Biochemist: The target is a bacterial CMP/dCMP-type deaminase domain-containing protein, or possibly one domain of it, and the binder is a nanobody, numbered sequentially along its chain.

Target: MDEIQQYTALISEIIKKQSVILGPEIAILKARSVNGLMVDNDGKVTGVGNNPKETLQSLVDQYVELSGQIVKNALGSIFAKYPNITINK

Starting nanobody: QVQLQESGGGLVQAGGSLRLSCAASGSVSSIVITGWYRQAPGKEREFVAAIFRRGVLLYRDSVKGRFTISRDNAKNTVYLQMNSLKPEDTAVYYCAARVPRGDDLELYWGQGTQVTVSS

Where do they meet?

Structural biologist: At a mostly helical site, where the target's hydrophobic Ile21, Leu22, Ile26, Leu66 and Ile70 lie alongside Glu25, Lys30 and Glu65. Every structure we discuss, and every gain, loss or tie, is computed rather than measured.

Biochemist: Mutations are all in the nanobody, each made on the best design so far, the parent sequence. The first design has F52L and D103S. Phe52 in CDR2 rests on target Leu66, while Asp103 in CDR3 grazes target Ile21, Ile70, Asn73 and Ala74. Does the modelled complex tighten or loosen?

Structural biologist: It loosens greatly, with no reliable pose. Losing the aromatic ring may matter, but the two effects cannot be separated here.

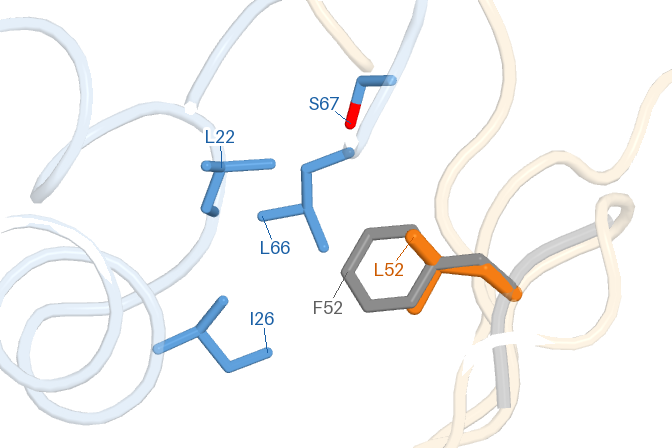
F52L, with the old side chain gray, the new one orange, and target Leu22, Ile26, Leu66 and Ser67 blue. In every panel, a dashed line is a polar contact in that particular model; some don't hold up in repeat predictions, and the text doesn't count them.

Biochemist: In CDR2, Ala50 brushes target Ile26, and Arg54 hydrogen-bonds to the target's Glu65 backbone and leans on Ser67. After A50L and R54P, how well does the nanobody bind?

Structural biologist: Probably far less well, as the prediction cannot place it confidently. Leucine might crowd the interface, or proline might distort the loop.

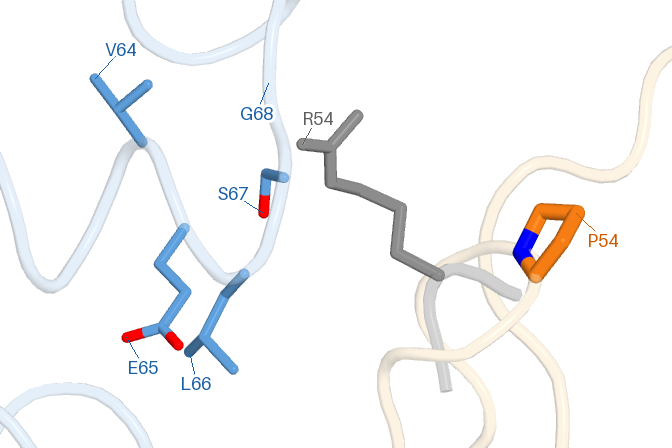
R54P beside target residues Val64 to Gly68.

Biochemist: Is R54V alone, replacing that same partner of target Glu65 and Ser67, worth pursuing?

Structural biologist: No, it is predicted to bind worse. Valine loses the hydrogen bond and only skims target Glu65 and Leu66. Lost contact need not be the cause, since a side chain that branches next to the backbone may also suit this loop poorly.

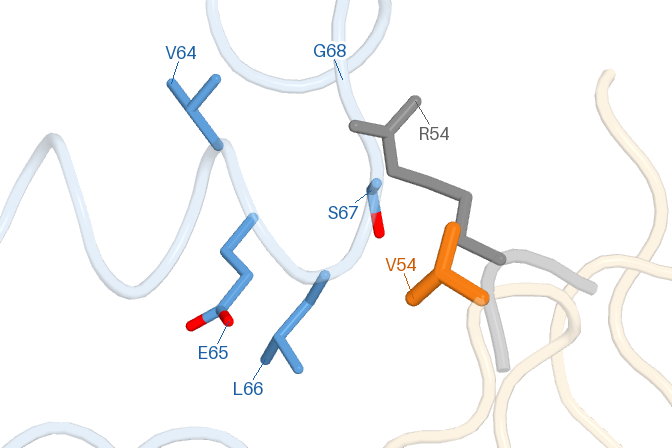
R54V beside target residues Val64 to Gly68.

Biochemist: Pro100 in CDR3 sits against target Ile70. Does P100W tighten or loosen the modelled complex?

Structural biologist: It loosens it sharply, leaving no trustworthy arrangement. The loop may need proline's rigidity, or lack room for tryptophan.

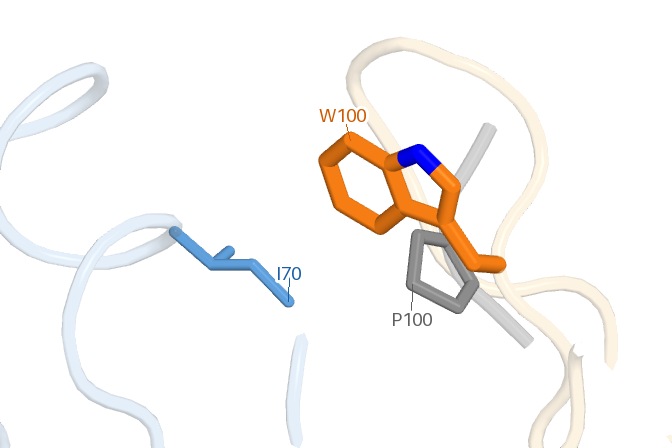
P100W with target Ile70.

Biochemist: Asp104 in CDR3 lightly touches target Lys17, Val20 and Ile21. How is binding after D104T?

Structural biologist: It is predicted to improve, so this becomes the parent sequence. Thr104 just grazes target Ile21, and nanobody Leu105 loses its contact with target Ile70, so the contacts don't explain the gain. Removing a charge beside a hydrophobic surface may help.

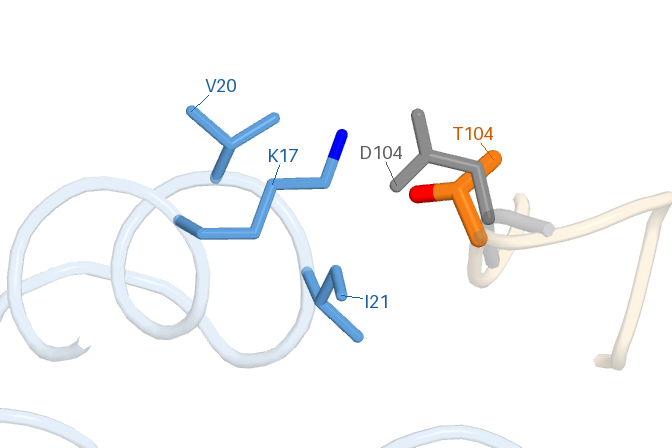
D104T with target Lys17, Val20 and Ile21.

Biochemist: Ala50 only just reaches target Ile26. Is A50R worth pursuing?

Structural biologist: No, predicted binding is far worse, with no dependable pose. A long, charged side chain probably cannot fit where a methyl group sat.

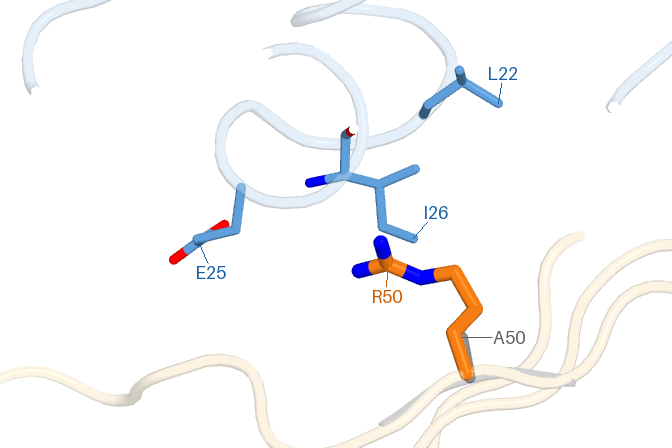
A50R laid onto the earlier design's pose, with target Leu22, Glu25 and Ile26.

Biochemist: Tyr59 in CDR2 brushes target Leu29. Arg98 in CDR3 hydrogen-bonds to the backbone of target Ile21 and Leu22, and lies against Leu22. Do Y59L and R98I tighten or loosen the modelled complex?

Structural biologist: They loosen it severely, and its geometry becomes uncertain. Isoleucine's side chain cannot make those hydrogen bonds, though the tyrosine mutation could also contribute.

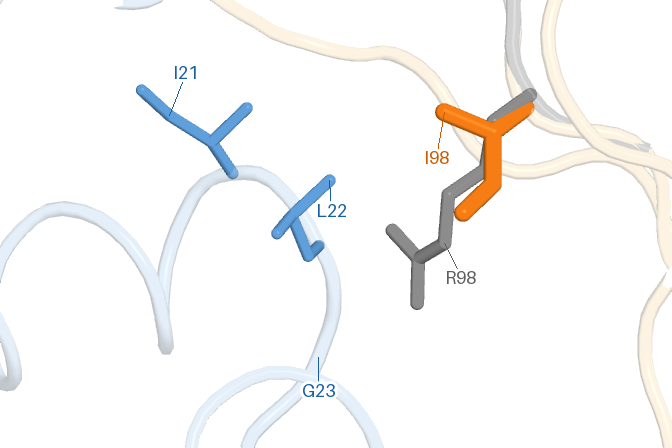
R98I laid onto the earlier design's pose, with target Ile21, Leu22 and Gly23.

Biochemist: In this parent sequence, Phe52 contacts target Ile26 and Leu66. How well does the nanobody bind with F52L alone?

Structural biologist: Less well, according to the prediction. Leu52 keeps target Leu66 but loses Ile26, suggesting that the broader ring covers this hydrophobic patch better.

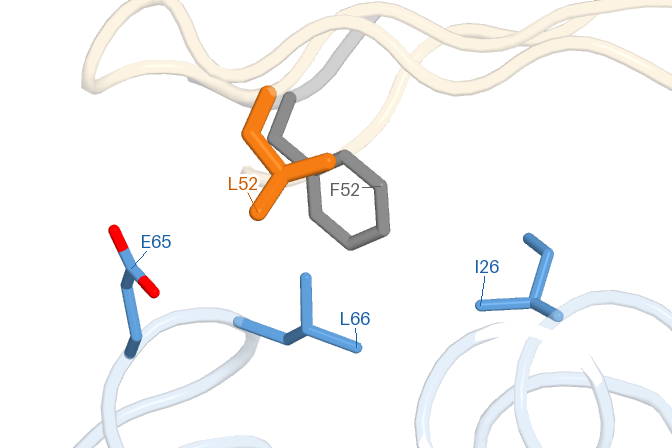
F52L with target Ile26, Glu65 and Leu66.

Biochemist: A50R with F52H changes both the alanine near target Ile26 and the ring on target Ile26 and Leu66. Is that worth pursuing?

Structural biologist: No, it is expected to bind far worse, and no convincing pose emerges. A50R alone already causes a large loss, so we learn little about histidine.

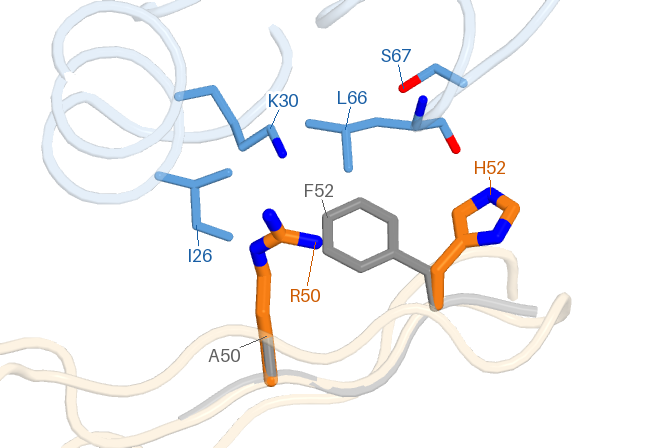
F52H and A50R laid onto the earlier design's pose, with target Ile26, Lys30, Leu66 and Ser67.

Biochemist: F52L with R98E replaces that ring and the arginine bonded to target Ile21 and Leu22. Is the modelled complex tighter or looser?

Structural biologist: Much looser, without a reliable placement. The loss exceeds that of F52L alone, plausibly because glutamate cannot donate hydrogen bonds to backbone carbonyls.

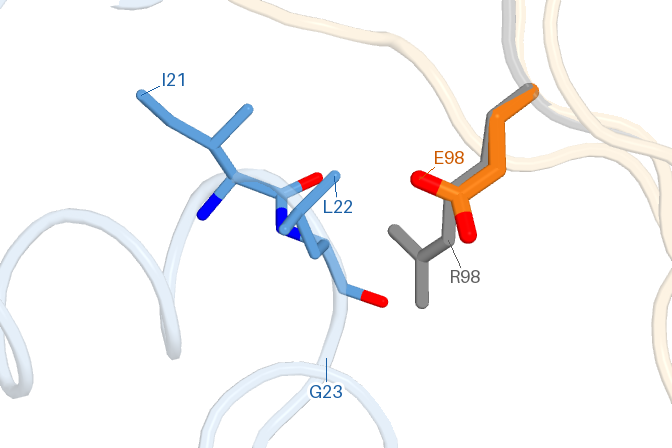
R98E laid onto the earlier design's pose, with target Ile21, Leu22 and Gly23.

Biochemist: How is binding after R98I alone, at that same backbone contact?

Structural biologist: Probably far weaker, and the predicted pose is again uncertain. This loss does not require Y59L. Hydrophobic bulk near target Leu22 apparently cannot replace arginine's reach and hydrogen bonding.

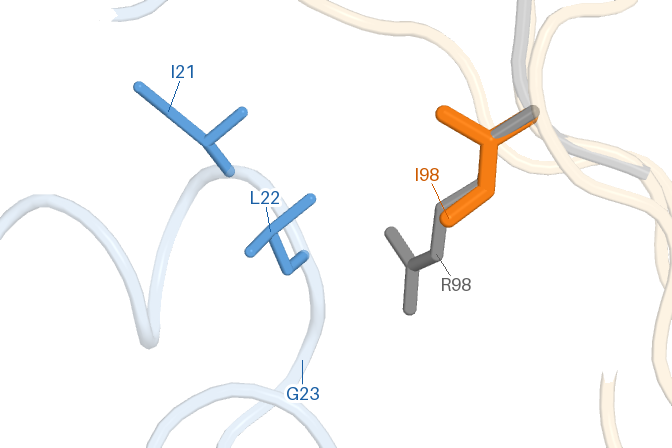
R98I laid onto the earlier design's pose, with target Ile21, Leu22 and Gly23.

Biochemist: Ile33 in CDR1 grazes target Leu22, and Leu107 in CDR3 has no consistent target contact. Is I33V with L107P worth pursuing?

Structural biologist: Yes, it is predicted to bind better, and both mutations join D104T in the parent sequence. Neither new residue holds a contact with the target. Elsewhere, nanobody Arg60 gains a salt bridge to target Glu25, Phe52 meets target Leu22, and Leu105 regains target Ile70. The loops may settle differently, but neither mutation can be credited alone.

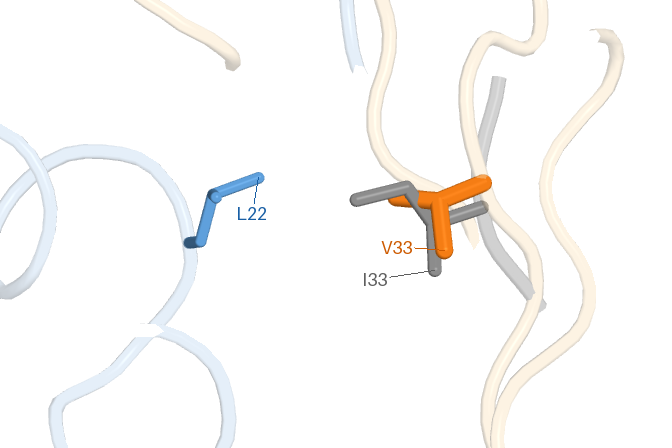
I33V with target Leu22.

Biochemist: Arg54 now lies against target Ser67 and Gly68 while bonding to the Glu65 backbone, and Asp103 skims target Lys17, Ile21, Ile70 and Ala74. Do R54D and D103L tighten or loosen the modelled complex?

Structural biologist: They loosen it greatly, leaving no credible pose. Aspartate might be repelled by target Glu65, or leucine might disturb CDR3.

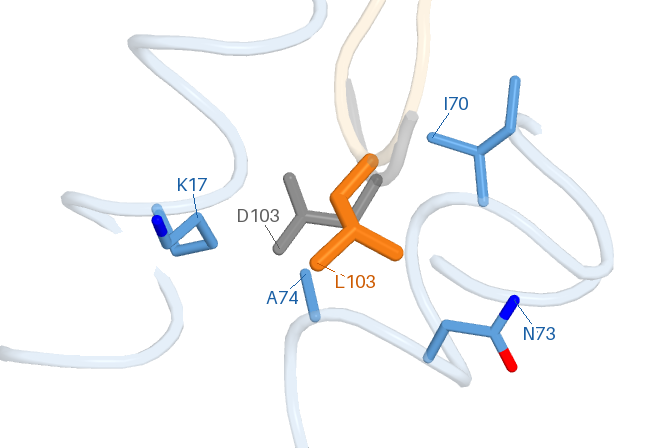
D103L with target Lys17, Ile70, Asn73 and Ala74.

Biochemist: Leu105 in CDR3 nestles against target Ile21 and Ile70. How well does the nanobody bind after L105G?

Structural biologist: Far less well in the prediction. Glycine merely brushes target Val20, and the salt bridge from nanobody Arg60 to target Glu25 disappears. Leucine probably provides a hydrophobic anchor that steadies the wider interface.

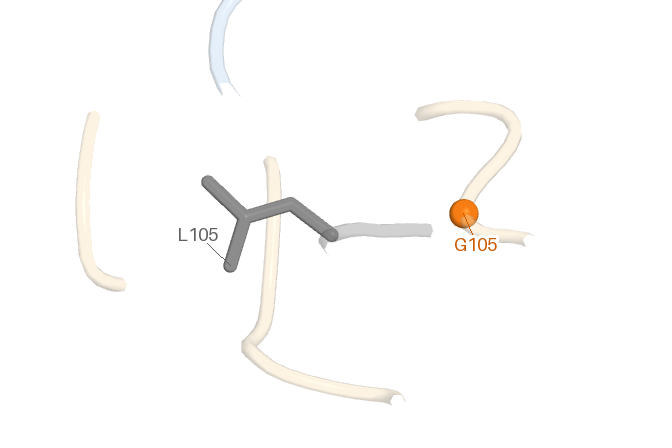
L105G, with the old binder laid onto the new pose.

Biochemist: In CDR2, Phe52 rests on target Leu22 and Leu66, and Leu58 on target Ile26. Is F52T with L58V worth pursuing?

Structural biologist: No, computed binding is far worse, and the nanobody cannot be placed reliably. Shortening both side chains likely leaves the hydrophobic patch poorly covered, though their shares are unknown.

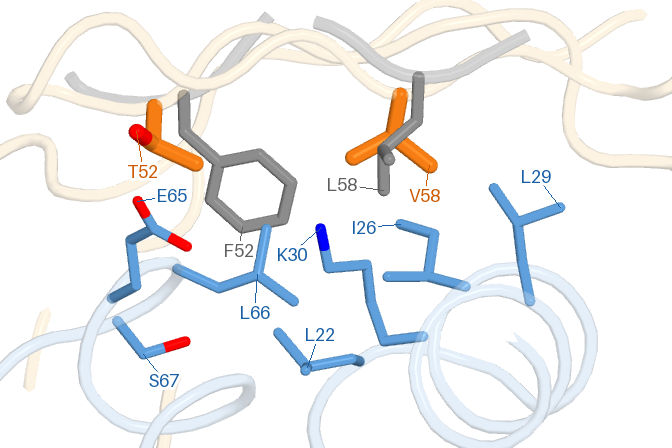
F52T and L58V with target residues including Leu22, Ile26 and Leu66.

Biochemist: Val56 in CDR2 contacts target Glu65 and Leu66. Does V56Y tighten or loosen the modelled complex?

Structural biologist: It loosens it. Tyrosine keeps both contacts, but nanobody Arg54 loses target Ser67, and Pro100 loses target Ile70. The larger side chain may nudge the nanobody out of position.

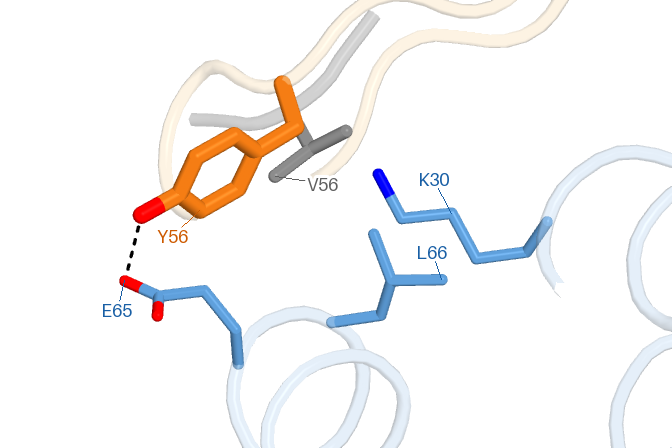
V56Y with target Lys30, Glu65 and Leu66.

Biochemist: How is binding after R54G, which removes the side chain touching target Glu65, Ser67 and Gly68?

Structural biologist: It is predicted to be about the same, and the parent sequence stays. Glycine makes no lasting target contact, so arginine's hydrogen bond looks dispensable. Valine's earlier penalty may reflect loop shape, although that design had a different parent sequence.

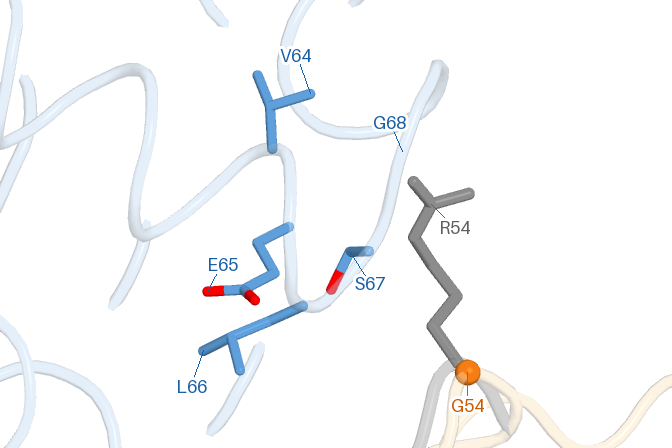
R54G beside target residues Val64 to Gly68.

Biochemist: Which design is best overall?

Structural biologist: The one carrying I33V, D104T and L107P. It is predicted to bind far better than the starting nanobody, with a confidently modelled interface.

Its sequence: QVQLQESGGGLVQAGGSLRLSCAASGSVSSIVVTGWYRQAPGKEREFVAAIFRRGVLLYRDSVKGRFTISRDNAKNTVYLQMNSLKPEDTAVYYCAARVPRGDTLEPYWGQGTQVTVSS

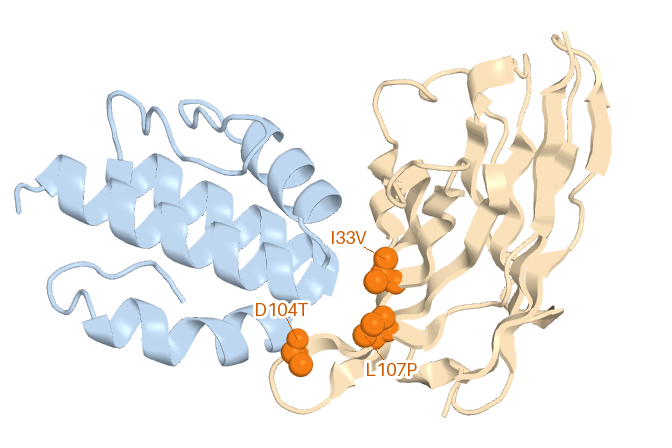
The whole final complex, with the target pale blue, the nanobody pale orange and the mutated side chains as orange spheres.

Biochemist: So what does this target want from a binder?

Structural biologist: The predictions favor well-fitted hydrophobic side chains: aromatic Phe52 on target Leu22 and Leu66, Leu105 on target Ile21 and Ile70, compact Val56 on target Leu66, and Pro100 on target Ile70. They also favor Arg98, which hydrogen-bonds to the target's Ile21 backbone. Nanobody Phe47, Leu58 and Arg60 complete the interface around target Glu25 and Ile26, though none is mutated alone.

The predicted gains come from positions with little or no direct contact: threonine at 104, and valine at 33 together with proline at 107. Position 54 accepts arginine or glycine, but does less well with valine. The predictions argue against replacing Ala50 with a long, charged residue, putting large aromatics at 56 or 100, shrinking Phe52 or Leu105, and giving up Arg98.